# Changing a nanobody against ribosomal protein uL6

The target was uL6, a protein of the large ribosomal subunit, and the binder was a 126-residue nanobody. All structures and binding outcomes here came from computation, not from measurement.

Target sequence: MSRIGKKPIAIPEGVDVKLDGTVLTVKGPKGTLTRTLHEEVIVKVEGNEINVERPSDHKLHRALHGTTRSIIANMVEGVTNGFSKTLELVGVGYRATKSGSNLTLNVGYSHPVEITPEQGIEFEVPAQTQIIVKGIDKERVGQIASEIRAVRRPEPYKGKGIRYQGERVRRKEGKTGKK

Starting design: QVQLVESGGGLVQAGDSLRLSCAASGRTFSRYQMGWFRQALGKEREFVAVINLSTGKTYYTDSVKGRFTISRDNAKNTVYLQMNSLKPEDTAVYYCARRNGRLQIASGNDHLYDYWGQGTQVTVSS

Predicted structure:
Amino acid sequence: MSRIGKKPIAIPEGVDVKLDGTVLTVKGPKGTLTRTLHEEVIVKVEGNEINVERPSDHKLHRALHGTTRSIIANMVEGVTNGFSKTLELVGVGYRATKSGSNLTLNVGYSHPVEITPEQGIEFEVPAQTQIIVKGIDKERVGQIASEIRAVRRPEPYKGKGIRYQGERVRRKEGKTGKK
Amino acid sequence: QVQLVESGGGLVQAGDSLRLSCAASGRTFSRYQMGWFRQALGKEREFVAVINLSTGKTYYTDSVKGRFTISRDNAKNTVYLQMNSLKPEDTAVYYCARRNGRLQIASGNDHLYDYWGQGTQVTVSS
């Protein structure tokens, strides 16, 4: 019997996992996620653990194994604790406000940008220069955060715009000072 | 490939009504946002209205609120703009646009839209 190359994924208390063929359903305190897994990767739900195995050490199977394990781990984490992505607004007068569940951005355009969250996504605005995108699906949280950033990408001279927290903004070299 | 085809433009008198249509070809119609923009001669293109095709939620620029209504027929892959109480300042080329993405936006920023139609002329005479 070959040993599993990576540690099993623990199923926390309060999380239910069902595998029906290649369709994995993970239910937890924060909600339920369902995903169809690649058929060439072997997934076993055993007791309070999920084991991901590959049929060979071939390069394709190693890549599928890693990807599948990450997907399942993110599903468990998402329904247990959730995911979030933090954005920052940089620029004089740039601000975010929240009314109910909706988000309004003032980021230098002649009109505000009004954003309604889709199901499974929640916005928090702890400061007018900070937006937190929350949800149980890591990929959806990331996609929504990237689309909010794309509303006003950081510009290369002063870095004004919407960026990820901690993002290093590439700056265009320009002439210094007075001519 | 997505193509957007506007129709229903024309010459009308102030106070008249006109209904624009935007037929979309290609992939599944739902899960996208579609909107109407307009560009008067010598002016920048401006936002008019947007609709989320899955929820039906709509947003309008202030100058058309109460006069214009955006709507959808998902079975026909078509979005409409009903324009009532038309004014000469509504004269413009009207463009249909589609945004691919989950973010449900109401915005005058045309850079947020991925596909554009050819436009249909609306002229409102006094």

Numbering runs sequentially along each chain and follows no antibody scheme. Both chains have an H111, so its owner is always stated.

The starting design bound through CDR3 in the model. The binder's Q104 and A106 made backbone hydrogen bonds with the target's T116 and E114, along a short strand, while L103 lay between that strand and a helix, against the target's I115, I144, E147 and I148. The binder's R99 and R102 formed salt bridges with the target's E147 and E118, respectively, and its S107 and N109 rested on the target's V113 and Y109.

## 1. R99→Q + L112→S

In CDR3, R99 held the salt bridge to the target's E147, and L112 grazed the target's V151. The predicted effect was strongly negative, and the variant could not be placed reliably. Losing a charge pair, a nonpolar side chain or both could account for this.

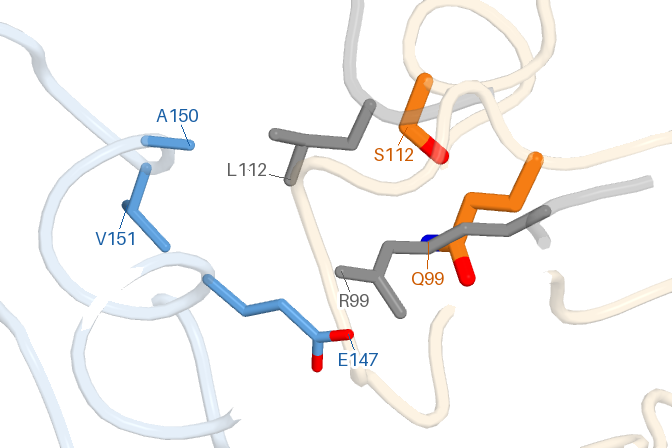
R99→Q and L112→S near the target's E147, A150 and V151, with old side chains gray, new ones orange and target residues blue. Only one of the repeated predictions is pictured each time, with dashes for its possible hydrogen bonds; the text follows the consensus of the predictions, so the two can differ.

## 2. A106→F + N109→A

The binder's A106 paired with the backbone of the target's E114, and N109 touched the target's Y109. This variant was predicted to bind better and became the best design so far.

F106 kept the backbone bond and laid its ring against E114, while A109 still reached Y109. The binder's I105 gained contact with the target's I115 and V151, and G108 gained a backbone hydrogen bond to the target's H111. The loop may have seated more closely, though neither change could be credited alone.

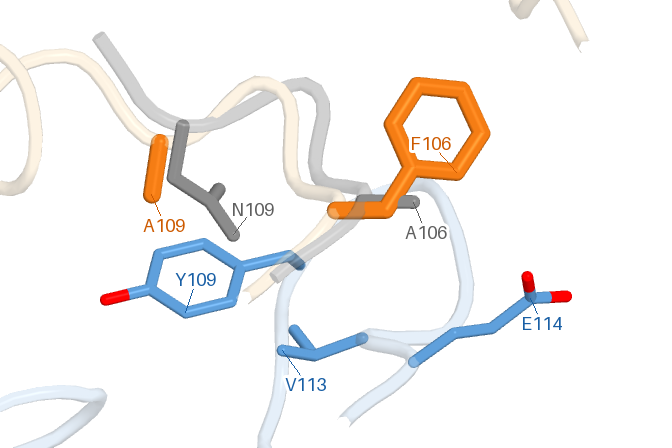
A106→F and N109→A with the target's Y109, V113 and E114.

## 3. R102→P + G108→N

The binder's R102 now hydrogen-bonded to the target's Q143 and sat near the like-charged R140, while G108 bonded to the target's H111. The pair was predicted to be very damaging.

P102 touched the target's E147, N108 bonded to its S110 and leaned on its H111, and the binder's I105 left V151. Proline restricts the backbone and asparagine adds polar bulk, so either could have disturbed the loop.

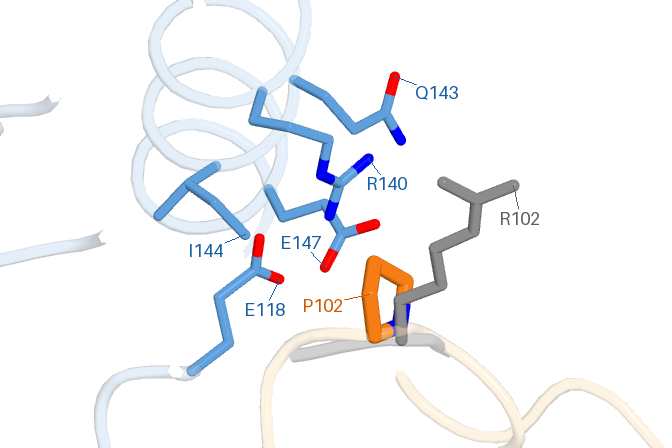
R102→P with the target's E118, R140, Q143, I144 and E147.

## 4. F106→Y + G108→A

The binder's F106 lay along the target's E114, and G108 had its backbone bond to the target's H111. The result was a poorer predicted binder.

Y106 kept the same contacts, but A108 only brushed that histidine. The binder's own H111 met the target's Y109, and I105 lost V151. The lost hydrogen bond and nonpolar contact may have contributed.

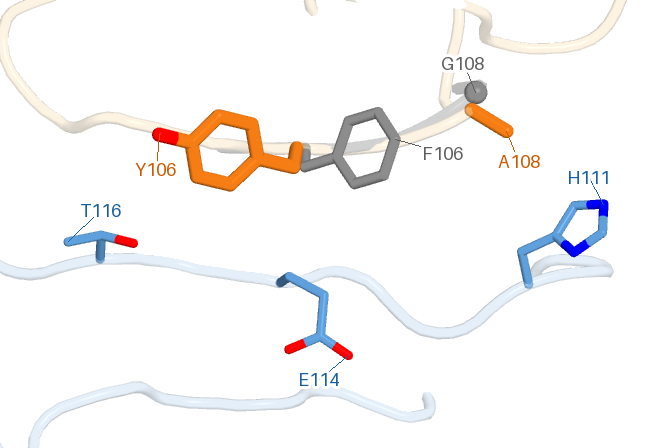
F106→Y and G108→A with the target's H111, E114 and T116.

## 5. S107→N

S107, in CDR3, hydrogen-bonded to the target's H111 and rested on V113. With asparagine, the design was predicted to bind worse.

N107 contacted the target's E114 instead, including a backbone bond. Despite some gains elsewhere, the binder's Y59 lost the target's H111 and I105 lost V151. The larger side chain probably fitted poorly in serine's place.

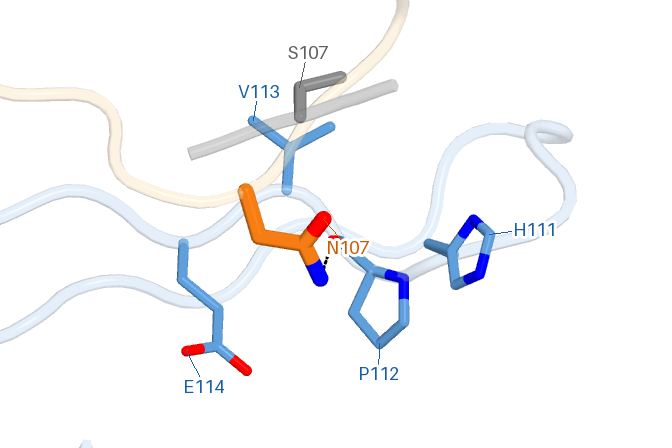
S107→N with the target's H111, P112, V113 and E114.

## 6. F106→M + A109→W

The binder's F106 sat against the target's E114, and A109 against its Y109. The predicted effect was large and negative.

M106 kept the backbone bond and touched the target's T116, while W109 spread over its Y109, H111 and V113. However, the binder's I105 lost I115 and V151, and S107 lost V113. The bulky tryptophan may have levered the loop away, although methionine's share was unknown.

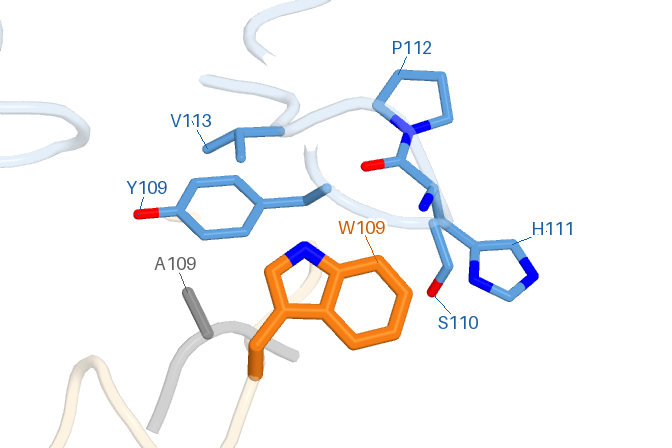
A109→W with the target's Y109, S110, H111, P112 and V113.

## 7. G108→I + H111→Y

The binder's G108 bonded to the target's H111, while its own H111, also in CDR3, bonded to the backbone of the target's A150 and V151. The variant was a far poorer predicted binder, with no dependable placement. Tyrosine may have been unable to reproduce histidine's bonds, but the two changes were not separated.

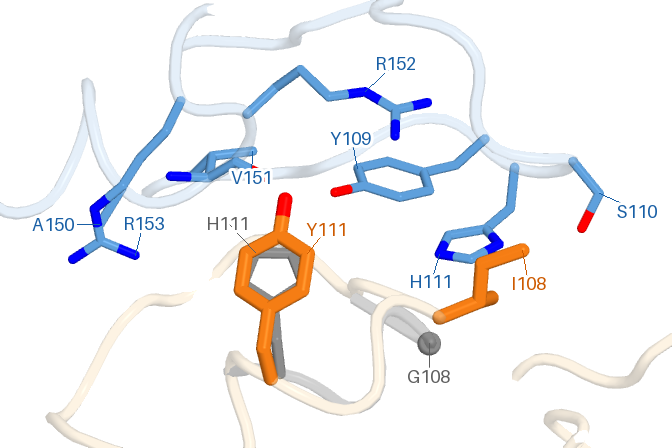
G108→I and H111→Y laid onto the earlier design's pose, with the target's Y109 to H111 and A150 to R153.

## 8. I105→Y + A109→F

The binder's I105 lay against the target's I115 and V151, and A109 touched its Y109. These changes were predicted to be severely damaging, and the model settled on no trustworthy complex. Aromatic rings may have been too large at one or both sites.

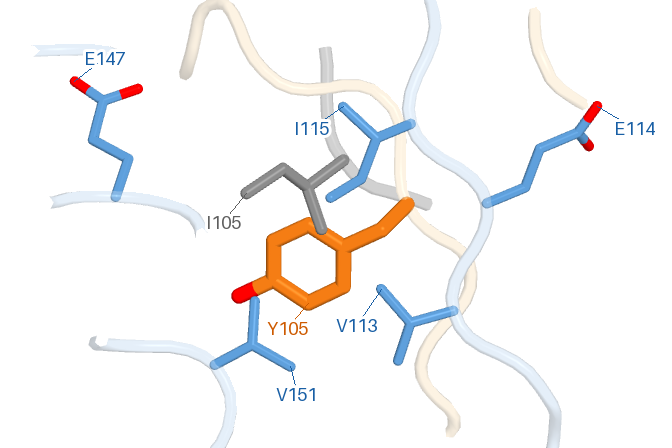
I105→Y with the target's V113, E114, I115, E147 and V151.

## 9. F106→L

The binder's F106 met the target's E114 through both its backbone and its ring. Leucine was predicted to be advantageous and was carried forward into the best design so far.

L106 kept the backbone bond without the side-chain contact. The ring was evidently dispensable, but the contacts did not explain the gain.

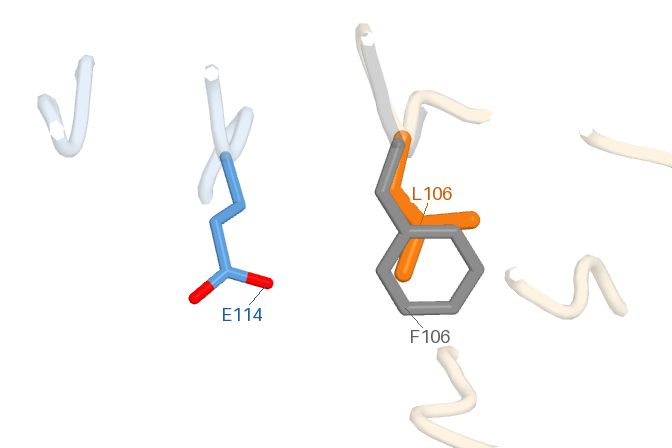
F106→L beside the target's E114.

## 10. Y59→W

Y59, in CDR2, rested on the target's H111 and P112. The predicted effect was negative.

W59 touched the target's P112 and E114 but no longer its H111. Tyrosine's smaller ring probably suited this target loop better.

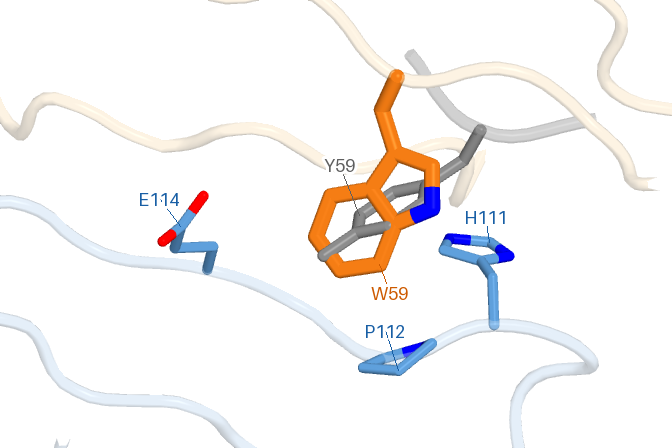
Y59→W with the target's H111, P112 and E114.

## 11. G108→N

The binder's G108, with its backbone bond to the target's H111, was now changed alone. The design was predicted to bind much worse.

N108 bonded to the target's S110 instead. The binder's S107 and framework F47 both lost the target's H111, and the binder's H111 lost its bond to A150. Asparagine's new bond apparently came at the expense of its neighbors, which may also have happened in variant 3.

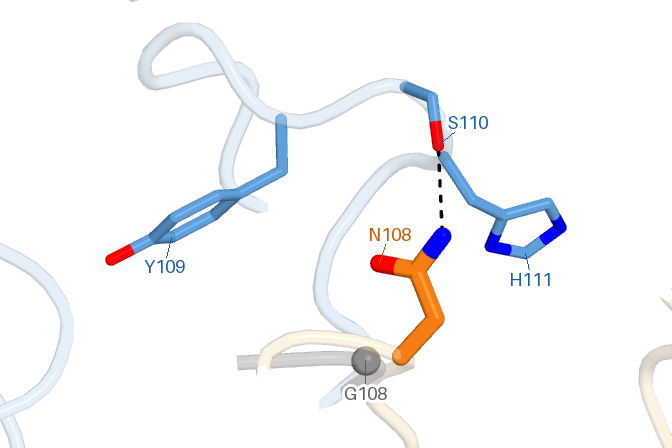
G108→N with the target's Y109, S110 and H111.

## 12. L112→Y

The binder's L112 lightly touched the target's A150 and V151. Tyrosine gave a much poorer predicted binder.

Y112 pressed on V151, but the binder's K57, L103 and S107 lost contacts with the target's E114, I148 and H111, respectively. The ring may have nudged the rest of the interface out of position.

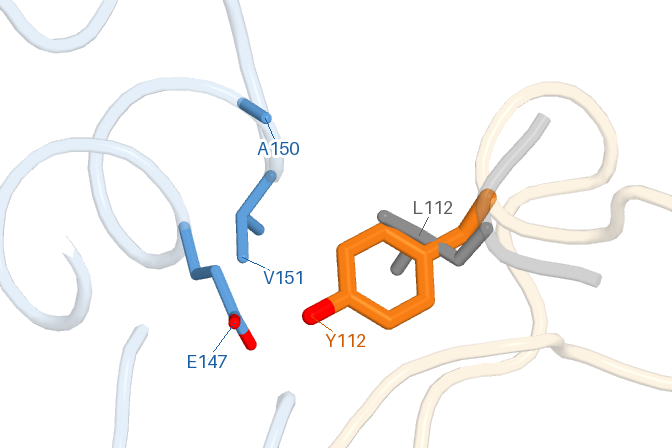
L112→Y with the target's E147, A150 and V151.

## 13. Y59→M + L112→D

The binder's Y59 lay against the target's H111 and P112, and L112 skimmed its A150 and V151. Together the changes were predicted to be highly damaging, leaving the binding position uncertain. A charged aspartate would be expected to suit that nonpolar patch badly, though losing the tyrosine ring may also have mattered.

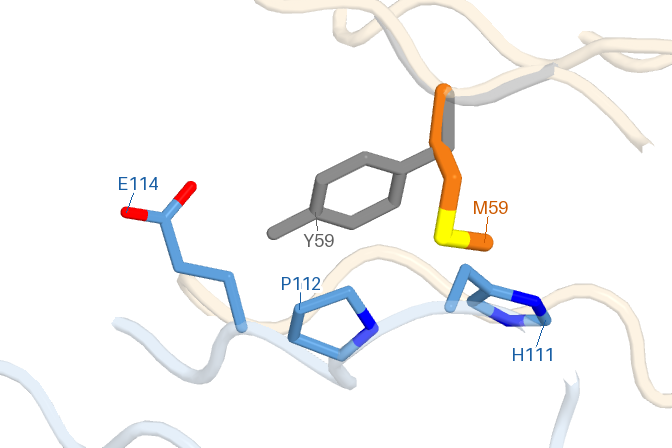
Y59→M laid onto the earlier design's pose, with the target's H111, P112 and E114.

## 14. H111→F

The binder's H111 hydrogen-bonded to the backbone of the target's A150. With phenylalanine, the predicted effect was sharply negative.

F111 lay against the target's Y109 instead. The binder's K57 lost its salt bridge to E114, and S107 its bond to the target's H111. Phenylalanine has no side-chain hydrogen-bond donor, which suggested that histidine's bond helped anchor the loop.

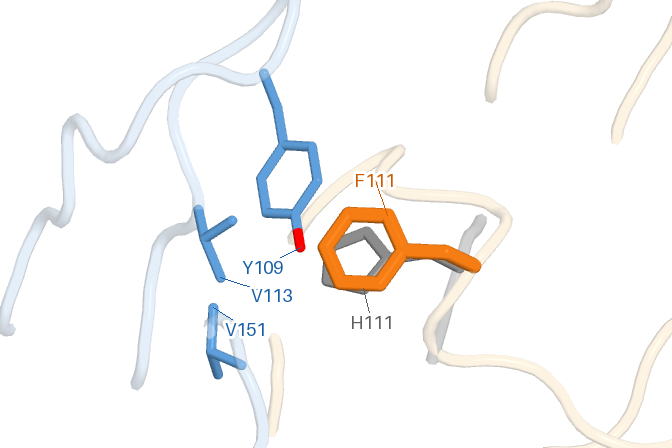
H111→F, with the old binder laid onto the new pose, near the target's Y109, V113 and V151.

## 15. G108→R + H111→R

The binder's G108 bonded to the target's H111, and the binder's H111 to the target's A150. The double arginine variant was predicted to bind far worse.

R108 touched and hydrogen-bonded to the target's H111, which lost the binder's F47 and S107. R111 lay on the target's Y109, close to the positively charged R152. Charge repulsion and the missing bond to A150 were plausible causes.

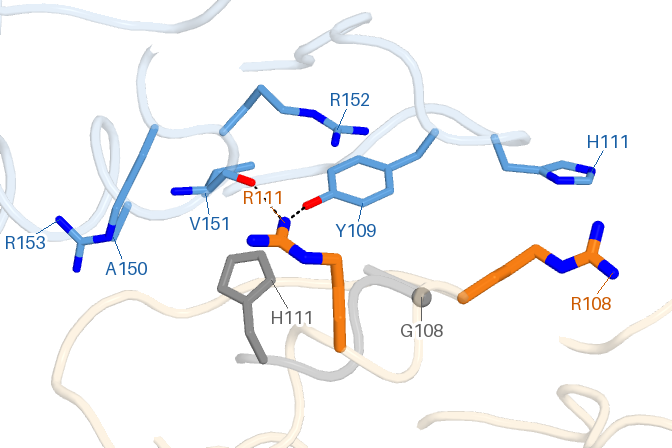
G108→R and H111→R with the target's Y109, H111 and A150 to R153.

## 16. S107→E

The binder's S107 bonded to the target's H111 and sat against V113. Glutamate was predicted to do heavy damage, and no credible complex emerged. Together with the asparagine result, this suggested a tight site, where a charge would be an added burden.

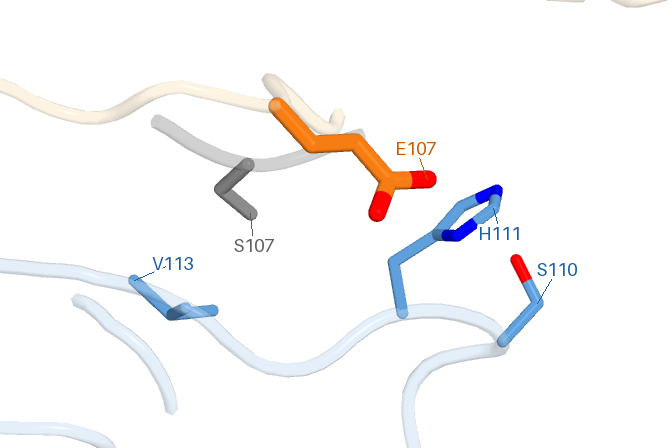
S107→E with the target's S110, H111 and V113.

## 17. R99→Y + R102→Y

The binder's R99 formed the salt bridge with the target's E147, and R102 touched its Q143. The variant was a far weaker predicted binder.

Both tyrosines hydrogen-bonded to E147, Y102 through a backbone bond, but the binder shifted. Its F47 left the target's H111, and K57 left E114. Neutral bonds may have been a poor substitute for the salt bridge, although the added rings could also have forced the move.

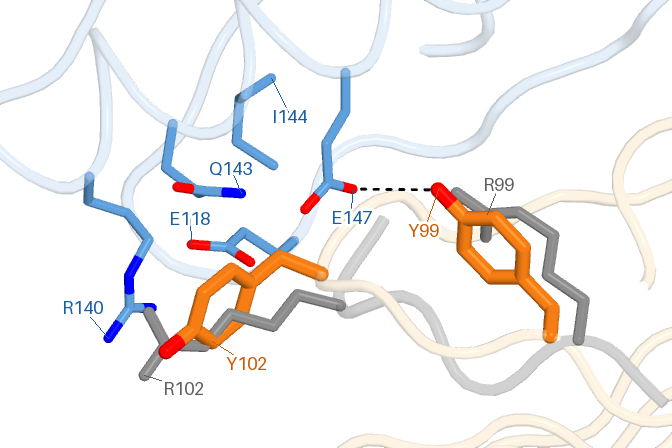
R99→Y and R102→Y with the target's E118, R140, Q143, I144 and E147.

## 18. G101→S + G108→V

In CDR3, G101 only just reached the target's E147, and G108 had its backbone bond to the target's H111. The predicted effect was positive, and both changes were kept.

S101 hydrogen-bonded to E147, and V108 rested on the target's H111. The binder's Y59 and Y60 gained hydrogen bonds to the target's P112 and H111, respectively. L103 lost its bond to E147 and its contact with I148, and S107 lost its bond to the target's H111. The new contacts apparently outweighed these losses, but neither change was tested alone.

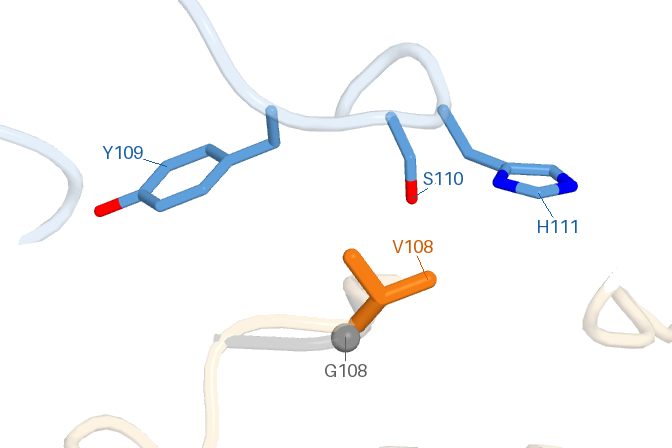
G108→V with the target's Y109, S110 and H111.

## The final design

Variant 18 was the best overall. It differed from the start by G101→S + A106→L + G108→V + N109→A and was predicted to bind far better, with a confidently modelled interface.

Final design: QVQLVESGGGLVQAGDSLRLSCAASGRTFSRYQMGWFRQALGKEREFVAVINLSTGKTYYTDSVKGRFTISRDNAKNTVYLQMNSLKPEDTAVYYCARRNSRLQILSVADHLYDYWGQGTQVTVSS

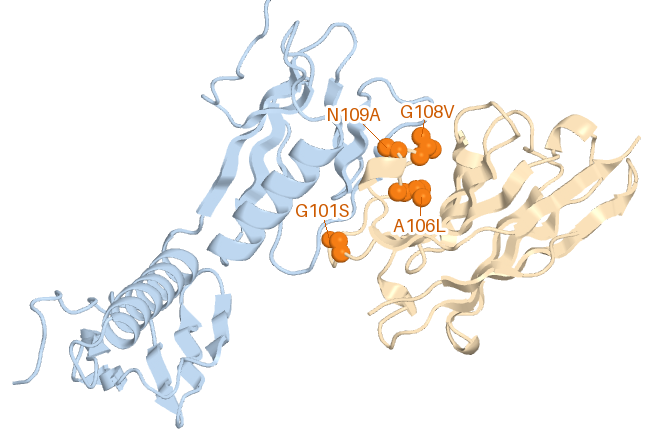
The whole final complex, with the target pale blue, the binder pale orange and side chains that differ from the start shown as orange spheres.

## What this target wants from a binder

The predictions favored a CDR3 that pairs with the backbone of the target's E114 and T116 through binder positions 106 and 104. Leucine outperformed phenylalanine at 106. The binder's L103 and I105 supplied aliphatic side chains against the target's I115, with L103 also reaching I144, though neither was changed alone.

Along the helix, the favored design met the target's E147 with a positive charge at 99 and a small hydroxyl at 101, while R102 paired with nearby E118. The arginines and S101 were tested only in pairs of changes. Support was more direct for histidine at binder position 111, bonding to the backbone of the target's A150 and V151, and for leucine at 112.

Around the target's Y109 to V113, the predictions favored compact side chains: serine at 107, alanine at 109 and valine at 108, the last alongside S101. The binder's F47, Y59 and Y60 surrounded the target's H111, and K57 paired with E114.

The predictions argued against asparagine or glutamate at 107, asparagine at 108, tryptophan at 59, phenylalanine at 111 and tyrosine at 112. Less directly, they also disfavored aromatic rings at 105 and 109, polar residues at 112 and removal of R99. Bulky side chains often gained a local contact while costing others across the interface.